# Antibody Fv variants against a halobacterial Pcc1-like subunit

The binder covered a mostly helical surface of the KEOPS complex Pcc1-like subunit from Halobacteria, where leucine, valine and alanine side chains lay among polar and acidic ones. It was an antibody Fv of 223 residues, made of a heavy and a light variable domain. All structures and binding outcomes here were computed, and none came from an assay.

Target sequence: MSRPHAATLVFEYADERAARLVAGSVEQEIDDIEGDRSRAVLSRSGETVELRVEADDLVALRAGVNTWLSLVEVAESVAEV

Starting design: VH: QVQLQESGPGLVKPSETLSLTCTVSGFSVSNNIWHWVRQAPGKGLEWLGVIMVAGQTNYNTPFTSRLTISVDTSKNQFSLKLSSVTAADTAVYYCARFKILAFEHWGQGTLVTVSS VL: EIVLTQSPDFQSVTPKEKVTITCRASQSVDNILHWYQQKPDQSPKLLIKHATTLESGIPSRFSGSGSGTDFTLTINSLEAEDAATYYCQQAKSLPWTFGQGTKLEIK

Predicted complex (target, then binder):
Amino acid sequence: MSRPHAATLVFEYADERAARLVAGSVEQEIDDIEGDRSRAVLSRSGETVELRVEADDLVALRAGVNTWLSLVEVAESVAEV
Amino acid sequence: QVQLQESGPGLVKPSETLSLTCTVSGFSVSNNIWHWVRQAPGKGLEWLGVIMVAGQTNYNTPFTSRLTISVDTSKNQFSLKLSSVTAADTAVYYCARFKILAFEHWGQGTLVTVSS
Amino acid sequence: EIVLTQSPDFQSVTPKEKVTITCRASQSVDNILHWYQQKPDQSPKLLIKHATTLESGIPSRFSGSGSGTDFTLTINSLEAEDAATYYCQQAKSLPWTFGQGTKLEIK
Repeated sequence: MSRPHAATLVFEYADERAARLVAGSVEQEIDDIEGDRSRAVLSRSGETVELRVEADDLVALRAGVNTWLSLVEVAESVAEV
Repeated sequence: QVQLQESGPGLVKPSETLSLTCTVSGFSVSNNIWHWVRQAPGKGLEWLGVIMVAGQTNYNTPFTSRLTISVDTSKNQFSLKLSSVTAADTAVYYCARFKILAFEHWGQGTLVTVSS
Repeated sequence: EIVLTQSPDFQSVTPKEKVTITCRASQSVDNILHWYQQKPDQSPKLLIKHATTLESGIPSRFSGSGSGTDFTLTINSLEAEDAATYYCQQAKSLPWTFGQGTKLEIK
């Protein structure tokens, strides 16, 4: 399923452990977001975390992207990566 | 409906370990990010630390040597242990659920008094 | 560590007045700044998240503004039930920190 607007964010880490820690933290936030004009789908492959943000319009896409970038930054800080 | 409930002894002697449990209902403890926050009587809020899904923790600097946060998935609980307590650790202790960078759900709080 | 400084520490207000509370961060927290209300003997309650987003179930008389280092919580027509202590909180940089609080009481 896709919405009219999307962006893909790619995060690469030094090792698979770091990627797993960040992905695990972010994944918990995705399942509880309801009623927003945007949504996100997370995937992890090896040392890479990929986050696809989909939205109803460009304003919602920008807001969603900014929120998820901030969440990833926090997850990196908590995991010390 | 998410509910968080703190429990544990309300009185702890100096130099001993303060031990609290947060019982979670409405969510699985293993699928969320959990925090402890405290508030000394008449004072502001102080973040203590966090435990994340895979068991990683991060503690506020003054507590790094004394604080342990852990999860018990079988009881759907997470807990706090604060060692070597003094009167300065007297506070209301809150467990809280962190969601989208904010504390959306709070327990009702439990007062712990550190006194002889 | 990011220090959040609220102003004023205390304000006595009349119902129906517009109330403004400020929060200044010692360094930029982008929009990762939240406002909580705490009534006596109660847990904090999230009002505004990400500087401007009203939490579900919060009356529309509450609003938030600002970004970076300077933030404002506004109550556009104070109700008696709004007597409480208000805290700002940042989650941009560990450790998470709160402002010292602003106590509002009704004249």

Binder residues carry the prefix H: (heavy chain) or L: (light chain), and unprefixed residues belong to the target. Numbering is sequential along each chain and follows no antibody scheme. Each variant was made from, and compared with, the best design so far, called the parent sequence.

## 1. Swaps at H:32 and H:98

Per the model, N to W at position H:32 with F to S at position H:98 probably boosted affinity for the target. In CDR-H1, the asparagine had grazed Q28 and D32, and the tryptophan grazed only Q28. In CDR-H3, H:98 stayed at the fringe of E29, while elsewhere H:M52 lost its packing against S25. These contacts did not explain the gain. Both swaps entered the parent sequence.

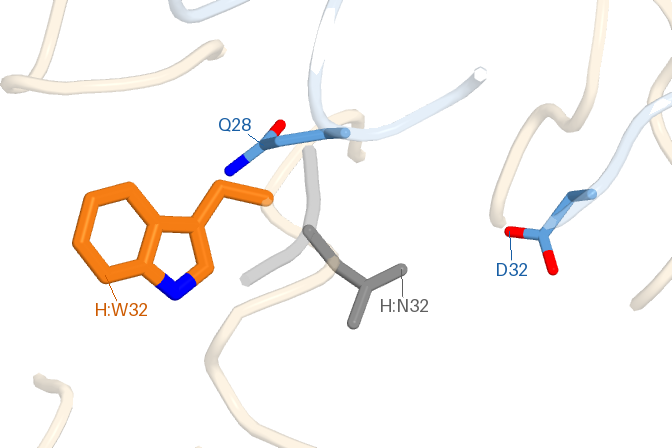
N to W at position H:32 near Q28 and D32, with the old side chain gray, the new one orange and target residues blue. These views use one predicted model apiece and draw its polar contacts as dashes; the discussion ignores those that don't recur across predictions.

## 2. Swaps at H:31 and H:101

Per the model, N to R at position H:31 with L to S at position H:101 probably impaired recognition of the target. Either residue at H:31 only brushed Q28. The CDR-H3 leucine had rested against S70, L71 and V74, whereas serine hardly reached E29 and V74. The pose shifted, rearranging the CDR-H2 contacts. Lost hydrophobic packing seemed the likelier cause, though neither swap was isolated. The parent sequence stood.

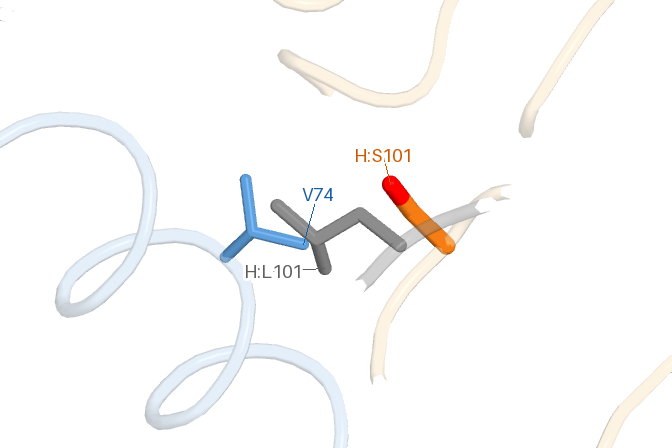
L to S at position H:101 near V74, with the old binder laid onto the new pose.

## 3. Swaps at H:56, H:100 and L:50

The variant with Q to I at position H:56, I to N at position H:100 and H to W at position L:50 was predicted to bind far worse. Previously H:Q56 had packed against V78, and L:H50 had skimmed T67. H:I100 had contacted E29 and I33, its backbone hydrogen-bonding to E29. The variant could not be placed reliably on the target, so the responsible swap remained unknown. None was kept.

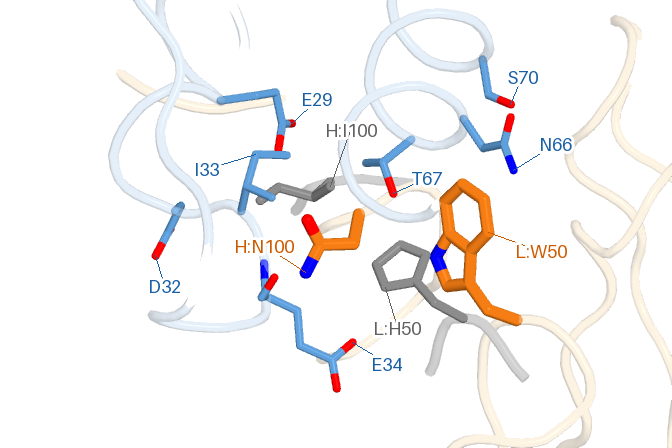
I to N at position H:100 and H to W at position L:50, with E29, I33, T67 and nearby target residues.

## 4. Swap at H:58

The computed binding call for N to L at position H:58 was essentially no change. This CDR-H2 asparagine had lain against V78, and leucine kept that contact while also reaching S77. The position apparently accepted a polar or a nonpolar side chain of this size. The parent sequence retained asparagine.

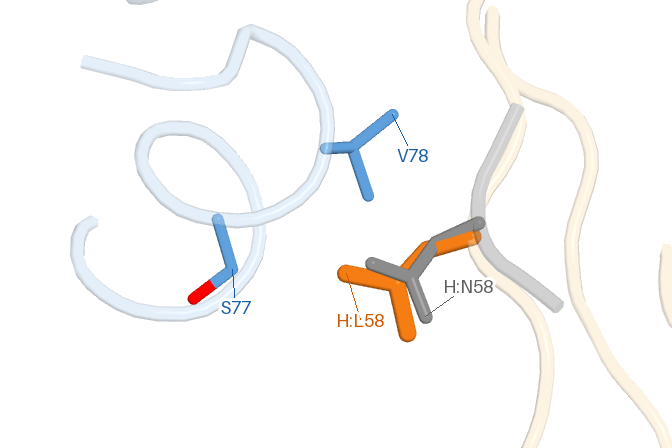
N to L at position H:58 beside S77 and V78.

## 5. Swap at L:96

The predicted annotation for W to F at position L:96 was affinity-enhancing. Both aromatic rings packed against V74 from CDR-L3, so the contacts alone did not distinguish them. The smaller phenyl ring may have fitted the valine more comfortably. The swap was carried forward.

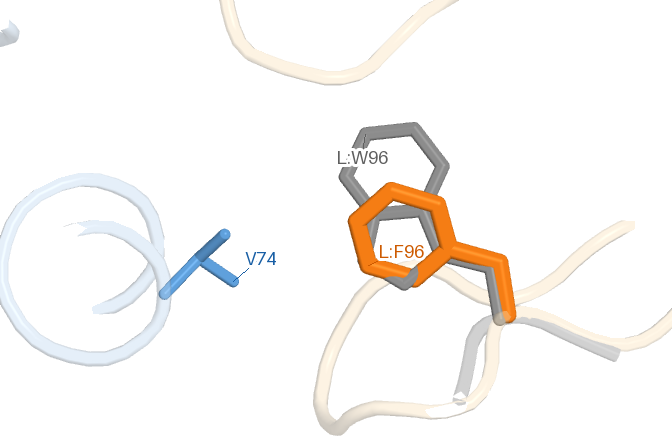
W to F at position L:96 beside V74.

## 6. Swaps at H:32 and H:52

Once W to F at position H:32 and M to W at position H:52 were introduced, the modelled interaction weakened greatly. H:W32 had been marginal to Q28 and E29, while H:M52 in CDR-H2 had sat against A75 and V78. No dependable pose emerged. A rigid indole may have fitted poorly where flexible methionine had lain, but the paired swaps left that unproven. Both were dropped.

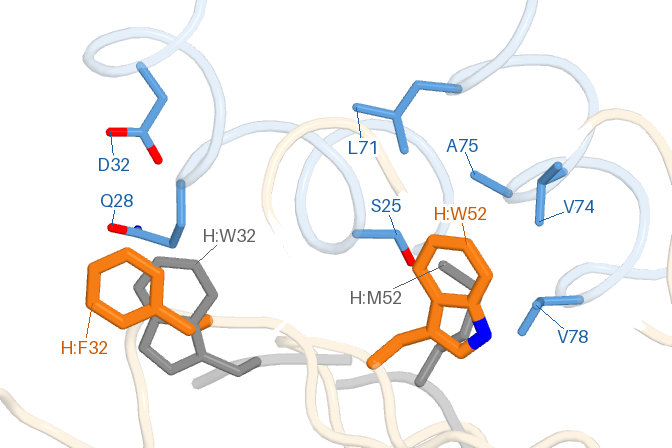
M to W at position H:52 and W to F at position H:32, with Q28, A75, V78 and nearby target residues.

## 7. Swaps at H:53 and L:91

Per the model, V to H at position H:53 with A to T at position L:91 probably raised affinity. The CDR-H2 valine had contacted Q28, whereas histidine lay against G24 and S25 and hydrogen-bonded to the L21 backbone. In CDR-L3, threonine kept alanine's faint contact with V74 and also brushed S70. Elsewhere, L:N31 lost its hydrogen bond to T67. Either swap could have supplied the gain, and both joined the parent sequence.

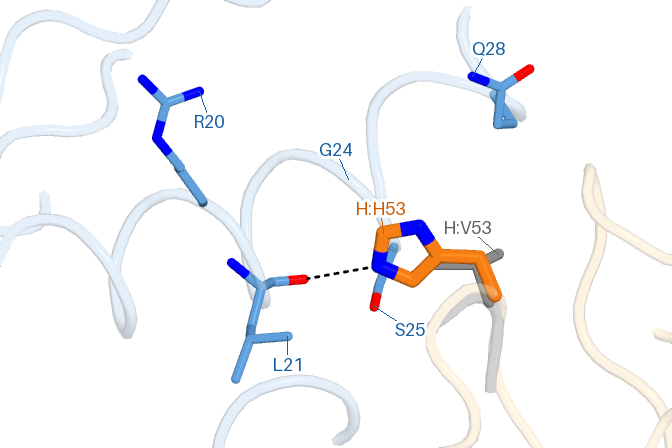
V to H at position H:53 among R20, L21, G24, S25 and Q28.

## 8. Swaps at H:53 and H:99

Per the model, H to V at position H:53 with K to R at position H:99 probably left recognition about as it was. Valine still met G24 and S25 but could not hydrogen-bond to L21. In CDR-H3, lysine had only skirted E29 and E34. Arginine packed against E29 and D32, hydrogen-bonded to their backbones and formed a salt bridge with D32. The changes may have cancelled, or each may have mattered little. The parent sequence was unchanged.

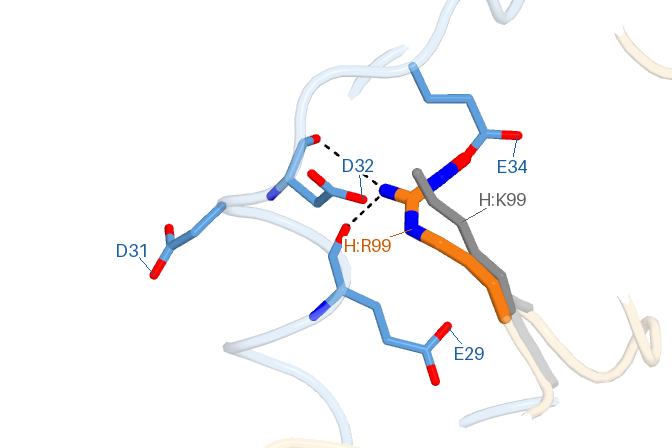
K to R at position H:99 near E29, D31, D32 and E34.

## 9. Swap at H:101

The variant with L to R at position H:101 was predicted to bind the target far worse. Leucine had covered S70, L71 and V74, and with arginine no credible complex was obtained. A long, charged side chain probably suited this largely nonpolar patch poorly, despite the acidic residues nearby. Leucine stayed.

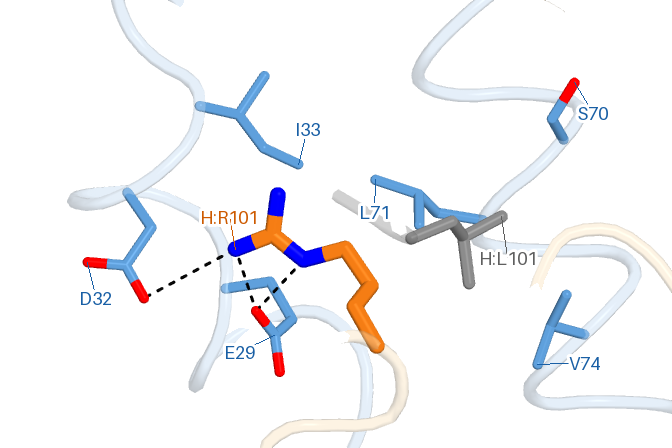
L to R at position H:101, with E29, D32, I33, S70, L71 and V74.

## 10. Swaps at H:101 and L:32

The computed binding call for L to R at position H:101 with I to N at position L:32 was a large loss. The CDR-L1 isoleucine had leaned on T67 and S70, next to the patch under H:L101. Again the binder had no trustworthy placement. Arginine alone had already done as much, so the asparagine's effect could not be read. Neither swap was retained.

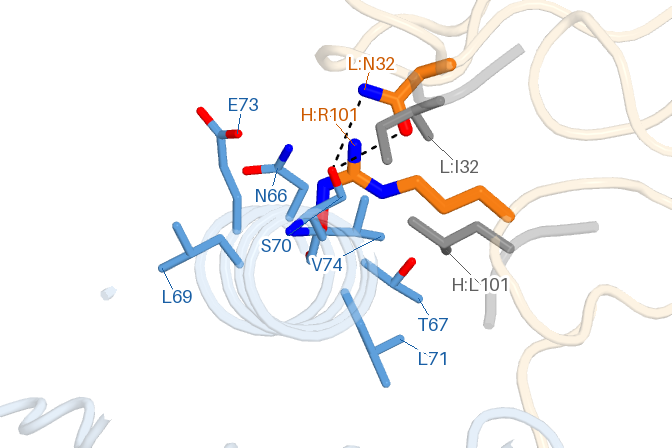
L to R at position H:101 and I to N at position L:32, with T67, S70, L71, V74 and their neighbours.

## 11. Swap at H:52

The predicted annotation for M to V at position H:52 was strongly affinity-reducing. Methionine had stretched across V74, A75 and V78, while valine reached only V78. L21 also lost its hydrogen bond from H:H53 and its packing with H:Q56. The short, branched side chain probably could not follow the helix surface as methionine had. Methionine was kept.

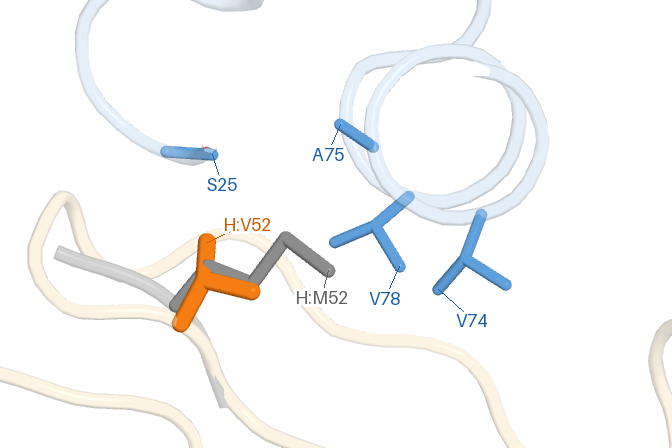
M to V at position H:52 near S25, V74, A75 and V78.

## 12. Swap at L:32

Once I to F at position L:32 was introduced, the modelled interaction weakened sharply. Phenylalanine contacted T67 and S70 just as isoleucine had. However, H:I100 and L:H50 lost their packing against T67, and H:L101 lost its packing against S70. The larger ring seemed to crowd its neighbours off the helix. The swap was discarded.

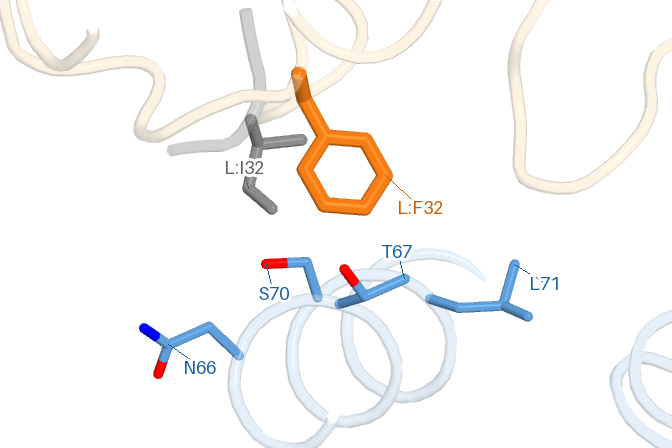
I to F at position L:32 beside N66, T67, S70 and L71.

## 13. Swap at H:101

Per the model, L to G at position H:101 probably lowered affinity by a wide margin. Glycine offered no side chain to replace leucine's packing against S70, L71 and V74, and the pose became uncertain. As with serine and arginine, the likely problem was the missing hydrophobic fit, perhaps compounded here by a more flexible loop. The parent sequence stood.

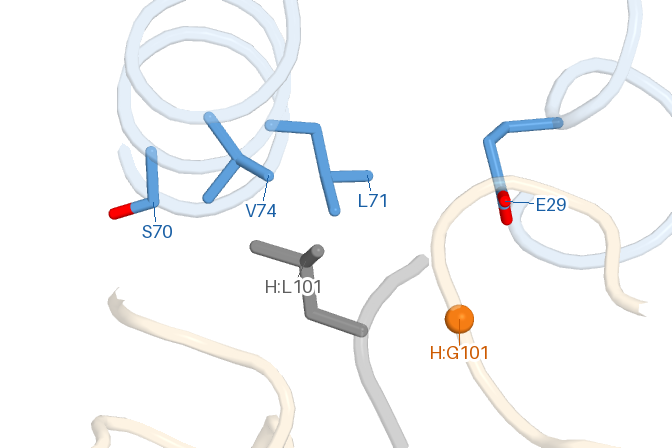
L to G at position H:101 near E29, S70, L71 and V74.

## 14. Swaps at H:32, H:53 and L:32

Per the model, W to R at position H:32, H to V at position H:53 and I to A at position L:32 together probably enhanced recognition. Tryptophan had packed against E29, but arginine made no lasting target contact. At H:53, valine gave up G24 and the hydrogen bond to L21, settling against S25 and Q28. H:Q56 also lost contact with A79.

At L:32, alanine only grazed S70 where isoleucine had pressed on T67 and S70, and the adjacent L:N31 regained its hydrogen bond to T67. The smaller residue may have made room for that bond, although no single swap could be credited. All three entered the parent sequence.

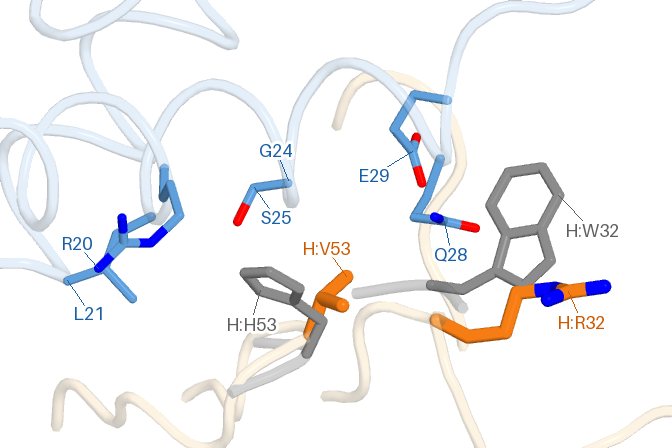
H to V at position H:53 and W to R at position H:32, with R20, L21, G24, S25, Q28 and E29.

## 15. Swaps at H:52, H:99 and H:101

The variant with M to F at position H:52, K to R at position H:99 and L to A at position H:101 was predicted to bind far worse. Phenylalanine added S25 and V74 to methionine's contacts with A75 and V78. Arginine, replacing a scarcely engaged lysine, hydrogen-bonded to the D32 and I33 backbones, and H:R97 gained a salt bridge with D32. Alanine, however, let go of S70, L71 and V74, and H:N58 came off V78. The added contacts plausibly failed to offset the missing leucine. No swap was kept.

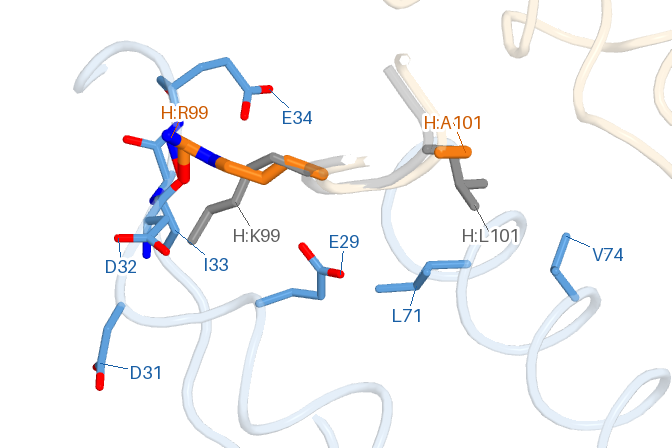
K to R at position H:99 and L to A at position H:101, with D32, I33, L71, V74 and nearby target residues.

## 16. Swaps at H:31, L:32 and L:96

The computed binding call for N to L at position H:31, A to L at position L:32 and F to D at position L:96 was a large loss. H:31 went from packing against Q28 to merely brushing it, while L:32 came into fuller contact with S70. Aspartate lost phenylalanine's hold on V74, and L:L94 shifted from S77 to V74. Trading a ring for a charge beside a hydrophobic residue was a plausible cause, but was not tested alone. The parent sequence was unchanged.

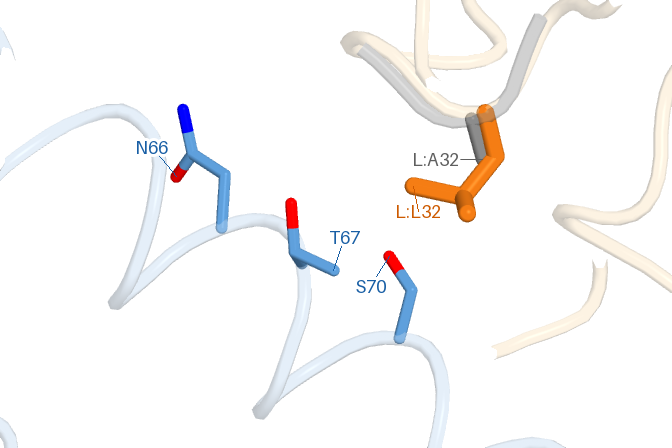
A to L at position L:32 beside N66, T67 and S70.

## 17. Swaps at H:99 and H:101

The predicted annotation for K to H at position H:99 with L to F at position H:101 was affinity-reducing. Histidine packed against E29 and hydrogen-bonded to its backbone, where lysine had made only glancing contact. Phenylalanine kept L71 and V74 but lost S70. Elsewhere, H:N31 no longer packed against Q28, nor H:V53 against S25. Shape may have mattered at H:101 as well as hydrophobicity, though histidine could have contributed. Neither swap was carried forward.

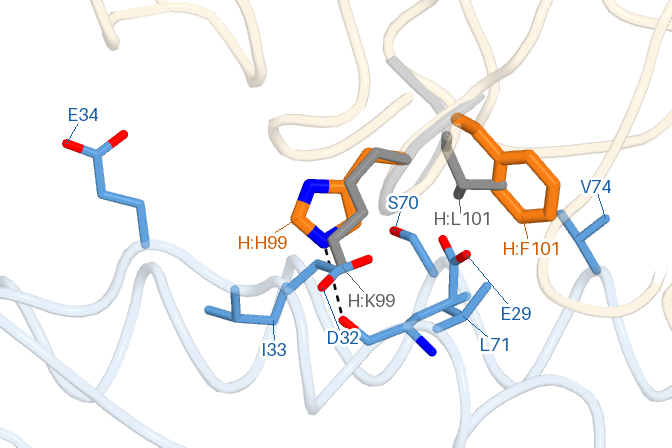
K to H at position H:99 and L to F at position H:101, with E29, S70, L71, V74 and nearby target residues.

## The resulting design and the target's preferences

Variant 14 was the best overall and was predicted to bind far better than the starting design. It differed from the start at H:R32, H:S98, L:A32, L:T91 and L:F96, and its interface was modelled with confidence.

Final design: VH: QVQLQESGPGLVKPSETLSLTCTVSGFSVSNRIWHWVRQAPGKGLEWLGVIMVAGQTNYNTPFTSRLTISVDTSKNQFSLKLSSVTAADTAVYYCARSKILAFEHWGQGTLVTVSS VL: EIVLTQSPDFQSVTPKEKVTITCRASQSVDNALHWYQQKPDQSPKLLIKHATTLESGIPSRFSGSGSGTDFTLTINSLEAEDAATYYCQQTKSLPFTFGQGTKLEIK

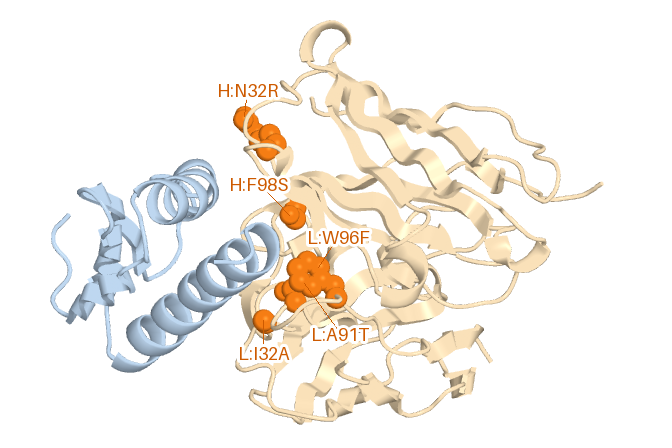
The whole final complex, with the target pale blue, the binder pale orange and side chains that differ from the start as orange spheres.

The predictions favored well-fitted hydrophobic side chains along the target helix from S70 to V78. These were leucine at H:101 against S70, L71 and V74, flexible methionine at H:52 against A75 and V78, and phenylalanine in preference to tryptophan at L:96 against V74.

Around that core, the best design placed H:V53 against S25 and Q28, the H:I100 backbone against E29, and a small residue at L:32. L:N31 hydrogen-bonded to A63 and T67, and L:K92 formed a salt bridge with E73, though neither position was varied. H:58 tolerated asparagine or leucine.

The predictions disfavored every variant that replaced H:L101 or H:M52, as well as a bulky ring at L:32 and the combination containing aspartate at L:96. Extra polar contacts from H:99 never accompanied a predicted gain, so the results favored preserving the hydrophobic fit over adding bonds at the acidic edge.